# An antibody Fv against a TipAS antibiotic-recognition domain

A tryptophan on one of the target's helices is the landmark of this site. It belongs to an aromatic cluster beside a loop rich in glycine and aspartate. The target is a TipAS antibiotic-recognition domain-containing protein from Calidithermus, possibly just one domain of it, and the binder is an antibody Fv.

Target sequence: MKPLDELFREAGEAHHRAFAHAGGDDPQWPRWYAEYLHPRLQAYARRPLGREELAEWLARMGREVQGPGWPAQYARRFSEEYGRE

Starting binder: VH: EVQLQESGPSLVKPSQTLSLTCSVTGDSVNSRFWSWIRKFPGNKLEYMGYISGPGNTNYHPSLKSRISITRDTSKNQYYLQLNSVTTEDTATYYCARGAPIYWGQGTSVTVSS VL: DIVLTQSPATLSVTPGDSVSLSCRASQSVDKFLHWYQQKSHESPRLLIKYASESLSGIPSRFSGSGSGTDFTLSINSVETEDFGMYFCQQSESGMRTFGGGTKLEIK

Predicted structure:
């Protein structure tokens, strides 16, 4: 199972490819990320996660987390809130 | 209406770090790609890089070893740090949003002893 | 990197002339090409987006055409306020690139 921070970084790369031509103009980026991550995050969670719950969590992370260290920060916060154990 | 305003020093010595701030009103710095662009003497433009909604960064390959773009969503600001500057970094620096690009006011930076 | 080549580098005209500025891409950028005007001591201003889309507040004498690799900015009946630098910029890739610019100057 890959490190969780790599999974978040991969989501960022996938979003970049999808929205590069629009300059990242995706005001609903938390929902896009949630659709990408939803099937990929279930193994890391102690319970099943819904797409809407994940989108809301991602929106909060976007407000709270700064800068280029975000994949590790998202991974740590996800593990704290949703992780096994 | 979106407004972008650069601030920072106008003169930096070689080998030092150039630090600039972009203050944004009318949009959130975590909404899309937020960029730094510079114009050299001679009217050549270089796209330096961006920071994305969740905080992902992408930098021009020639700058990757010395550039950092960060933000503070509570202040609605984002920042450029360019390390180890030389006189070749003398330029007007713009903060910028999205594509097509919405440009800031620009700030002139001279690198000189 | 997608290289954008603008020609001519300098275009000297008399007010009232109609002109065309060229931007050629090293590979297809589809319609993701934009034109900016920059006058002395000002920030660039967006003139045309997505190759040919007009903008509110931009004089109708400015128009754009092209797709893929060959693009043109046209200015019908140049006015004295139009002199300055013109840049094309592609947004097909995440690492944006700019053309080298065309200087429009009075003859």
């Amino acid at each position: 199972m890959k490190p969780l921070d790599e999974l978040f970084r991969e989501a960022g790369e996938a979003h970049h490819r999808a929205f590069a031509h629009a300059g990242g103009d995706d005001p609903q980026w938390p929902r896009w990320y949630a659709e990408y991550l939803h099937p990929r995050l279930q193994a890391y969670a102690r319970r099943p996660l819904g797409r809407e719950e994940l989108a809301e969590w991602l929106a909060r992370m976007g407000r709270e987390v700064q800068g280029p260290g975000w994949p590790a920060q998202y991974a740590r916060r996800f593990s704290e809130e949703y992780g096994r154990e | 209406e979106v407004q972008l305003q650069e601030s920072g020093p106008s003169l930096v010595k070689p080998s030092q770090t150039l630090s600039l701030t972009c203050s944004v009103t009318g949009d959130s710095v975590n909404s899309r790609f937020w960029s730094w662009i510079r114009k050299f003497p001679g009217n050549k433009l270089e796209y330096m890089g961006y920071i994305s909604g969740p905080g992902n960064t992408n930098y021009h390959p020639s700058l990757k070893s010395r550039i950092s773009i960060t933000r503070d969503t509570s202040k609605n600001q984002y920042y450029l740090q360019l390390n180890s500057v030389t006189t070749e970094d003398t330029a007007t620096y713009y903060c910028a949003r999205g594509a097509p690009i919405y440009w800031g006011q620009g700030t002139s930076v001279t690198v000189s002893s | 990197d997608i290289v954008l080549t603008q020609s001519p580098a300098t275009l000297s005209v008399t007010p009232g002339d109609s002109v065309s500025l060229s931007c050629r891409a090293s590979q297809s950028v589809d319609k993701f090409l934009h034109w900016y005007q920059q006058k002395s001591h000002e920030s660039p201003r967006l003139l045309i987006k997505y190759a040919s889309e007009s903008l509110s507040g931009i004089p109708s004498r400015f128009s754009g055409s092209g797709s893929g690799t060959d693009f043109t900015l046209s200015i019908n009946s140049v006015e004295t306020e139009d002199f300055g630098m013109y840049f094309c910029q592609q947004s097909e890739s995440g690492m944006r690139t700019f053309g080298g610019g065309t200087k429009l100057e009075i003859k």

Numbering runs sequentially along each chain, without an antibody numbering scheme. VH or VL marks binder residues. All structures and effects here come from comparing computed interfaces, and none is measured.

## Lysine in place of VH Pro54

Lysine in place of VH Pro54 is likely a large setback against the starting design, our initial running best. This CDR-H2 proline packs against target Trp29, Tyr33, Trp70 and Tyr74, and its backbone hydrogen-bonds to Tyr74. With lysine, no reliable complex emerges. A long, charged chain probably suits this aromatic cluster poorly.

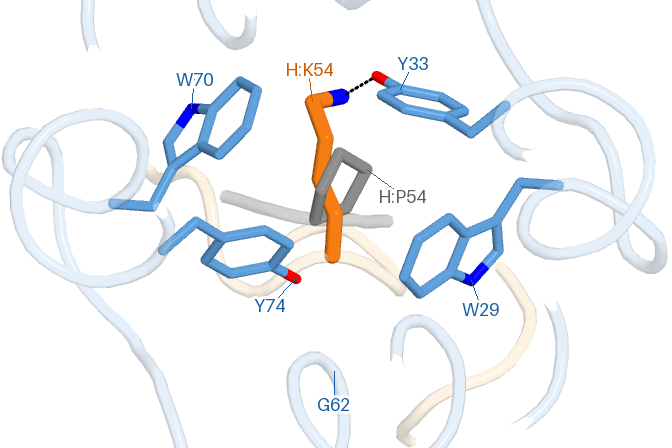
Lysine in place of VH Pro54 near target Trp29, Tyr33, Trp70 and Tyr74, with the old side chain gray, the new one orange and the target blue. Throughout, dashed lines are the polar contacts of just the one model drawn; a bond that most other predictions lack is treated as absent in the text.

## Valine in place of VH Pro54

With valine in place of VH Pro54, predicted affinity falls far below the running best. Valine is small and nonpolar, yet the binder's placement becomes uncertain. Hydrophobicity alone seems insufficient: proline's ring may both fit the aromatic cluster and hold the loop in shape.

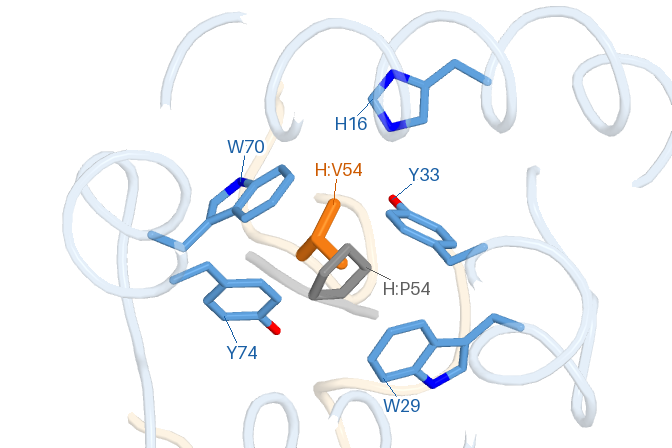
Valine in place of VH Pro54, with target Trp29, Tyr33, Trp70 and Tyr74.

## Tyrosine in place of VH Gly53

The variant with tyrosine in place of VH Gly53 is predicted to perform far worse than the running best. The glycine only grazes target Trp29, and the variant has no dependable docking. Slight contact need not mean spare room, and the CDR-H2 turn may need glycine's flexibility.

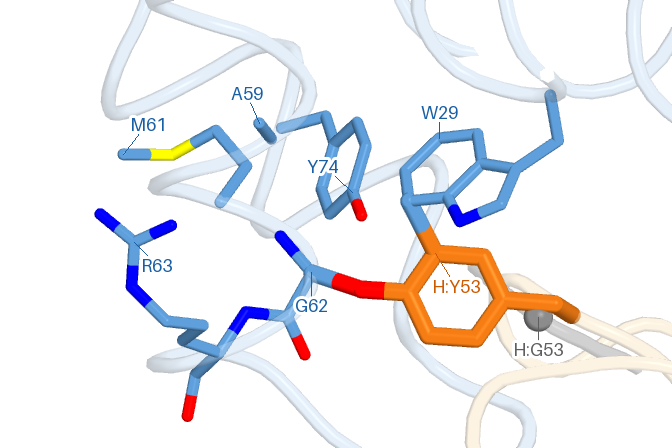
Tyrosine in place of VH Gly53, with target Trp29, Gly62, Arg63 and Tyr74.

## Isoleucine in place of VH Gly53, tryptophan in place of VH Pro54

With isoleucine in place of VH Gly53 and tryptophan in place of VH Pro54, the binder is expected to engage the target far less strongly than the running best. No convincing arrangement replaces the old fit against target Trp29 and its aromatic neighbours. Crowding is plausible, though either mutation could be responsible.

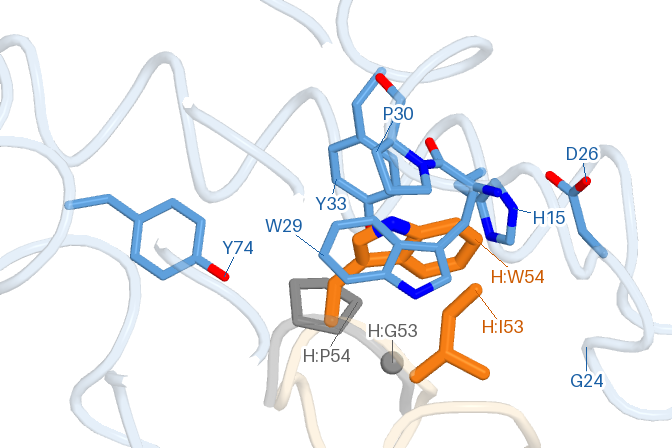
Isoleucine in place of VH Gly53 and tryptophan in place of VH Pro54, laid onto the earlier pose near target Trp29, Tyr33 and Tyr74.

## Lysine in place of VH Gly98

Per the model, lysine in place of VH Gly98 probably lowers affinity sharply. This CDR-H3 glycine brushes target Gly23, while the lysine variant cannot be placed with confidence. The close approach to the target's loop may leave little space for a long side chain.

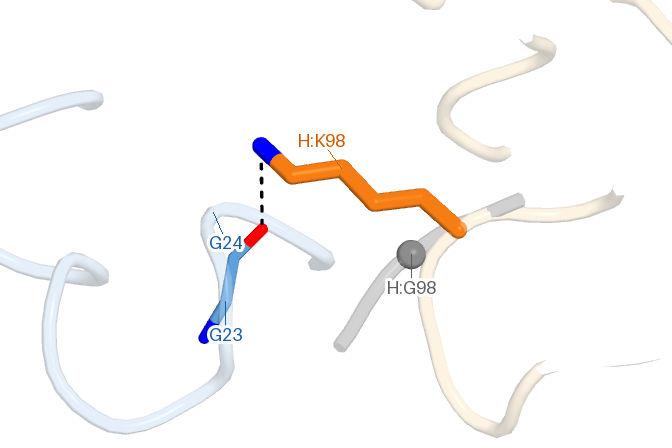
Lysine in place of VH Gly98, with target Gly23 and Gly24.

## Proline in place of VH Phe33, arginine in place of VH Gly55

With proline in place of VH Phe33 and arginine in place of VH Gly55, the complex is predicted to form less readily than with the running best. VH Phe33 rests on target His16, Gly23 and Gly24, and VH Gly55 skims target Gly67, Pro68 and Trp70. The variant's geometry is unresolved. Proline could distort CDR-H1, or arginine could crowd CDR-H2.

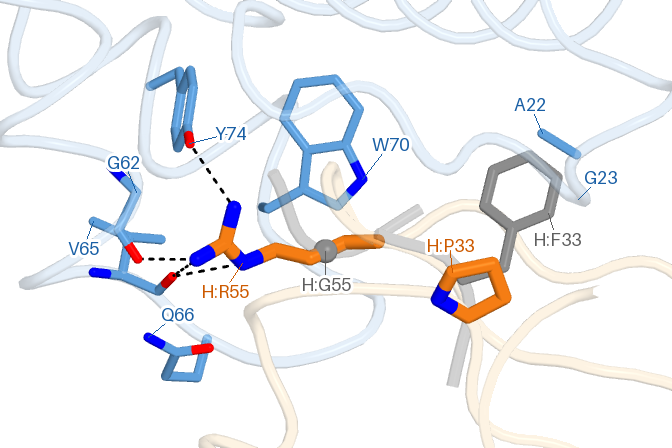
Proline in place of VH Phe33 and arginine in place of VH Gly55, with target Gly23, Gln66 and Trp70.

## Asparagine in place of VH Arg32

Asparagine in place of VH Arg32 is likely a wash. The arginine, in CDR-H1, forms a salt bridge with target Asp25. Asparagine instead hydrogen-bonds to that residue's side chain and backbone, and packs against it and target Gly24.

Elsewhere, VH Arg97 takes up a salt bridge to Asp25, VH Phe33 reaches target Phe19, and VH Asn56 bonds to the backbone of target Gly12. VH Asn30 loses its bond to target Gly62. These exchanges apparently balance, and the starting design remains the running best.

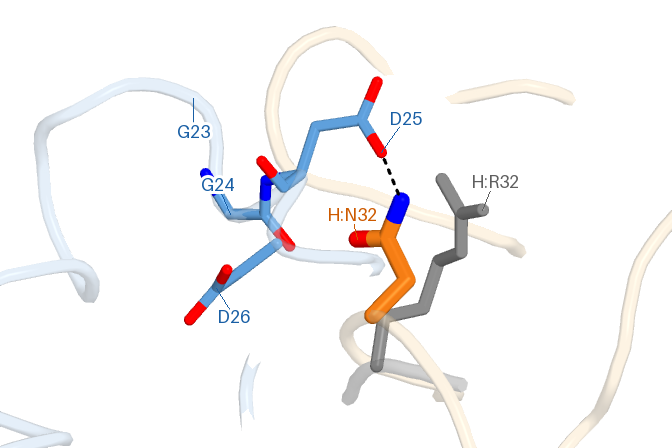
Asparagine in place of VH Arg32, with target Gly24 and Asp25.

## Glutamate in place of VL Ser91

With glutamate in place of VL Ser91, computed affinity drops steeply relative to the running best. The CDR-L3 serine lightly touches target Ala20 and His21, and the variant finds no trustworthy position. A larger, charged group may be hard to accommodate against this loop.

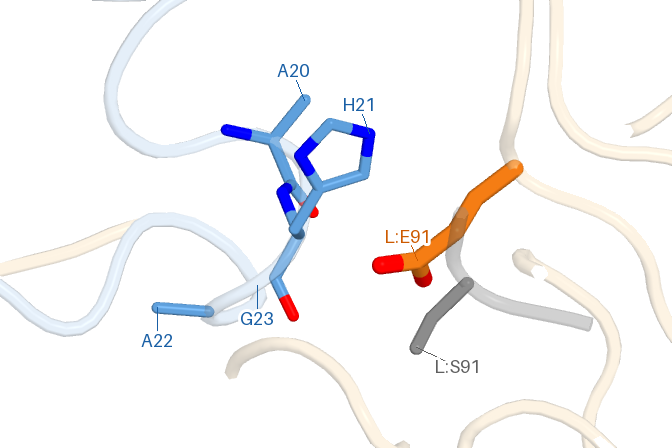
Glutamate in place of VL Ser91, with target Ala20 and His21.

## Tyrosine in place of VH Asn56

The variant with tyrosine in place of VH Asn56 is predicted to perform better than the running best. Asparagine at this CDR-H2 position packs only on target Trp70. Tyrosine keeps that contact and extends to target Gly12, Glu13 and His16. Its broad ring probably helps by covering the helix face that glycine leaves exposed. This variant becomes the running best.

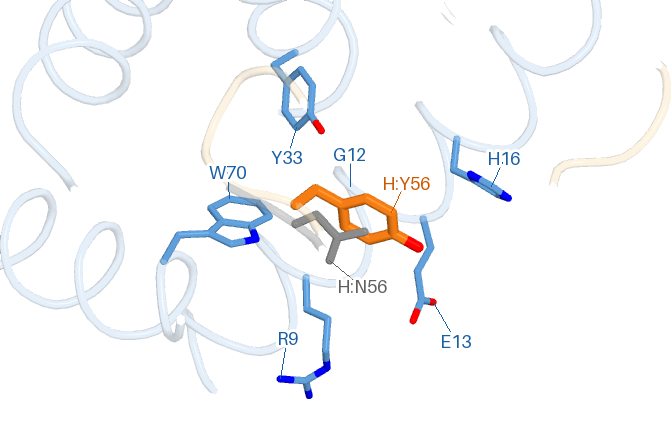
Tyrosine in place of VH Asn56, with target Gly12, Glu13, His16 and Trp70.

## Threonine in place of VH Ala99, tyrosine in place of VL Gly94

With threonine in place of VH Ala99 and tyrosine in place of VL Gly94, the binder is expected to engage far less strongly than the running best. VH Ala99, in CDR-H3, just reaches target Ala22 and Gly23, while VL Gly94, in CDR-L3, grazes target His16 and Ala20. Both mutations add bulk and no credible complex results, but their effects cannot be separated.

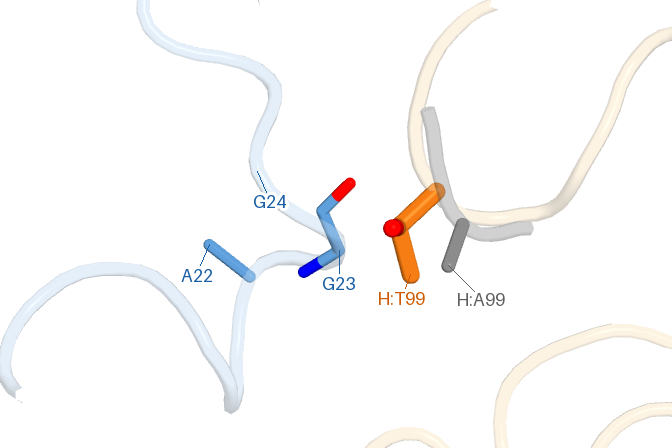
Threonine in place of VH Ala99, laid onto the earlier pose beside target Ala22, Gly23 and Gly24.

## Phenylalanine in place of VL Gly94

Per the model, phenylalanine in place of VL Gly94 probably lowers affinity greatly. The light contact with target His16 and Ala20 gives way to an unsettled docking. An aromatic ring here is thus disruptive alone, perhaps through crowding or a change in the loop's shape.

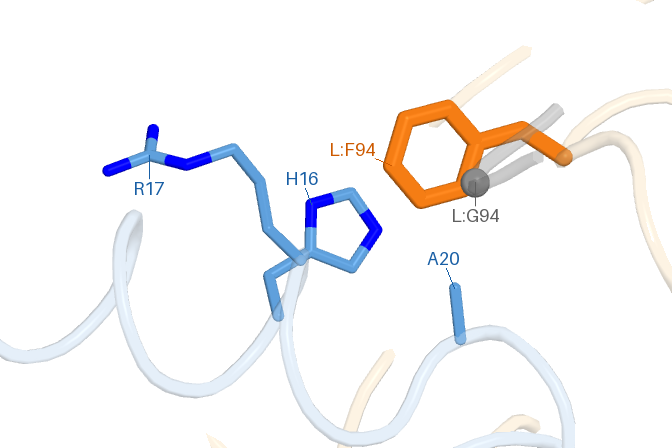
Phenylalanine in place of VL Gly94, with target His16, Arg17 and Ala20.

## Proline in place of VL Gly94

With proline in place of VL Gly94, the complex is predicted to form far less readily than with the running best. Even this compact residue leaves the fit near target His16 and Ala20 in doubt. Taken together, the replacements suggest that CDR-L3 needs glycine's backbone freedom or its lack of a side chain.

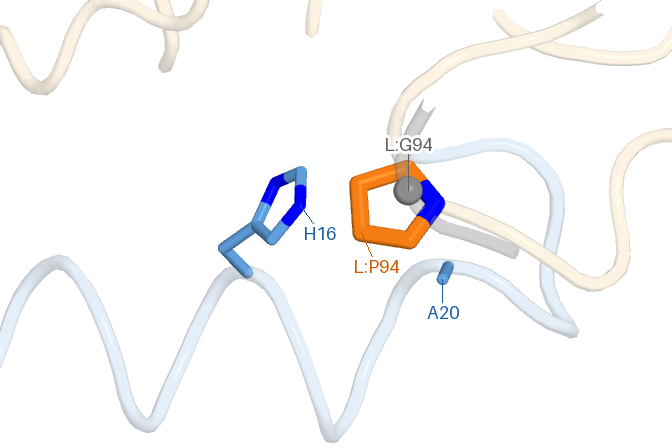
Proline in place of VL Gly94, laid onto the earlier pose near target His16 and Ala20.

## Leucine in place of VL Phe32

Leucine in place of VL Phe32 is likely a major setback. The CDR-L1 phenylalanine lies against target His21, whereas the leucine variant has no well-defined placement. A flat ring probably matches the histidine better than a branched aliphatic chain does.

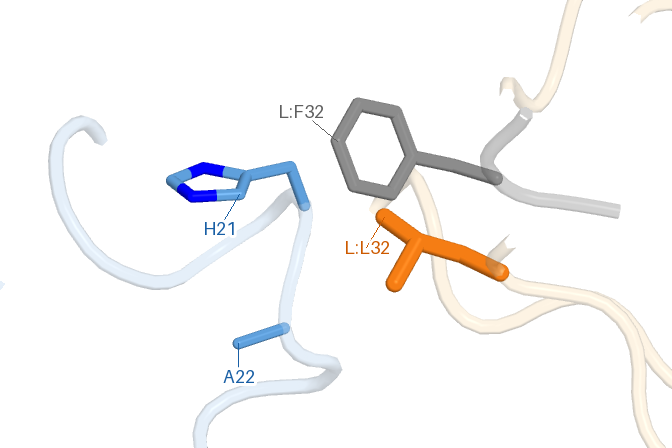
Leucine in place of VL Phe32, with target His21 and Ala22.

## Arginine in place of VH Asn30

With arginine in place of VH Asn30, predicted affinity is far below the running best. This CDR-H1 asparagine hydrogen-bonds through its backbone to target Trp29 and also bonds to the backbone of target Gly62. The variant yields no reliable structure of the complex. Arginine may be too long, and target Arg63 nearby could repel it.

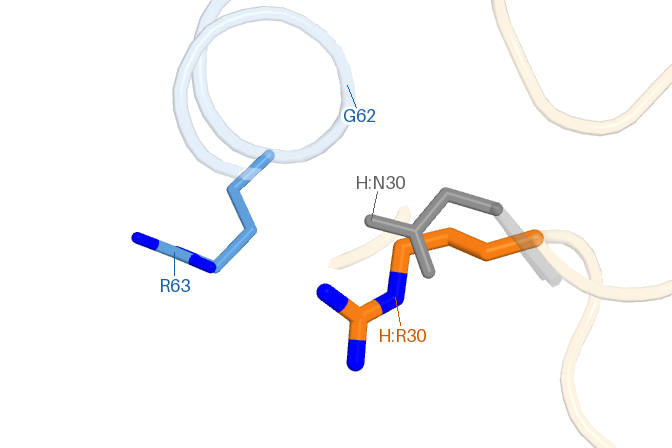
Arginine in place of VH Asn30, with target Gly62 and Arg63.

## Glycine in place of VH Phe33, tyrosine in place of VL Phe32

The variant with glycine in place of VH Phe33 and tyrosine in place of VL Phe32 is predicted to perform far better than the running best. VH Phe33, by this stage, packs only on target Gly24. Glycine gives that up, and its backbone hydrogen-bonds to target Asp25. VL Tyr32 keeps the ring against target His21 and adds a hydrogen bond to it.

VH Asn30 also gains packing on target Gly62 and Arg63, and VH Arg32 on target Pro27. Removing bulk may let the target's loop settle closer while the new hydroxyl secures His21, but neither mutation is tested alone. Both are carried forward with VH Tyr56.

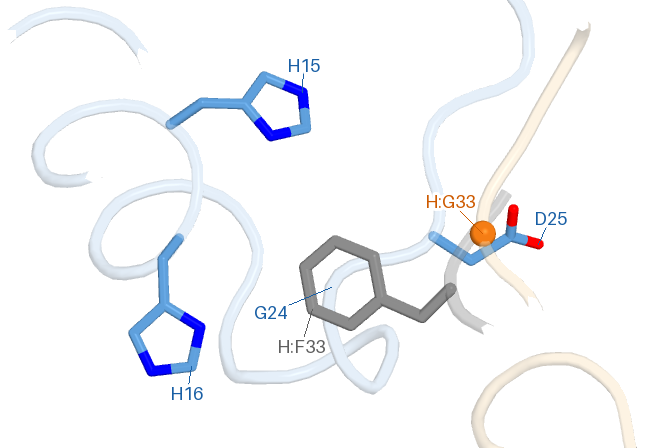
Glycine in place of VH Phe33, with target His16, Gly24 and Asp25.

## Lysine in place of VH Tyr50, arginine in place of VL Tyr32

With lysine in place of VH Tyr50 and arginine in place of VL Tyr32, the binder is expected to engage less strongly than the running best. Lysine, in CDR-H2, keeps tyrosine's hydrogen bond to target His16 but loses its packing on His16 and target Gly24. Arginine still packs on target His21, without the hydrogen bond.

VL Arg96 gains a bond to the backbone of target Ala20. However, VH Asn30, Arg32 and Arg71 lose contacts with target Arg63, Pro27 and Gly62, respectively. Each flexible chain seems to do only part of a tyrosine's job, though their shares of the decline are unknown.

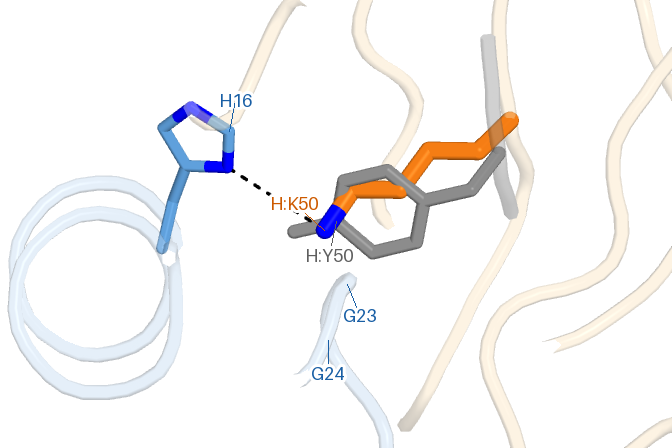
Lysine in place of VH Tyr50, with target His16, Gly23 and Gly24.

## The best design

The best design carries VH Gly33, VH Tyr56 and VL Tyr32. Its interface is modelled with confidence, and it is predicted to bind far better than the start.

Final binder: VH: EVQLQESGPSLVKPSQTLSLTCSVTGDSVNSRGWSWIRKFPGNKLEYMGYISGPGYTNYHPSLKSRISITRDTSKNQYYLQLNSVTTEDTATYYCARGAPIYWGQGTSVTVSS VL: DIVLTQSPATLSVTPGDSVSLSCRASQSVDKYLHWYQQKSHESPRLLIKYASESLSGIPSRFSGSGSGTDFTLSINSVETEDFGMYFCQQSESGMRTFGGGTKLEIK

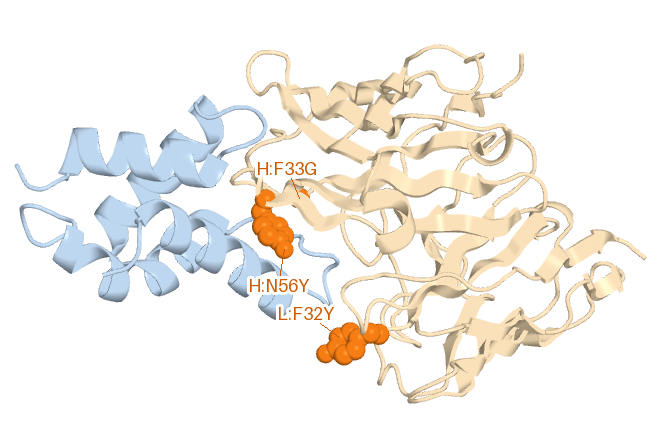
The whole final complex, with the target pale blue, the binder pale orange and side chains that differ from the start as orange spheres.

## What this target wants

The predictions favor proline at VH 54 against the aromatic cluster around target Trp29, with tyrosines at VH 50 and VH 56 covering target His16. They also favor tyrosine at VL 32, packing and hydrogen-bonding on target His21, together with glycine at VH 33, whose backbone meets target Asp25.

At VH 32, either arginine or asparagine serves as a polar partner for Asp25 in the starting background. Asparagine at VH 30 lies against target Gly62 and Arg63, supported by backbone-directed hydrogen bonds from framework residues VH Arg71 and Thr73.

The predictions argue against replacing VH Gly53, VH Gly98 or VL Gly94, and against long, charged side chains at VH 30, VH 54 or VL 91. They also disfavor leucine at VL 32 and trading the tyrosines at VH 50 and VL 32 together for basic residues.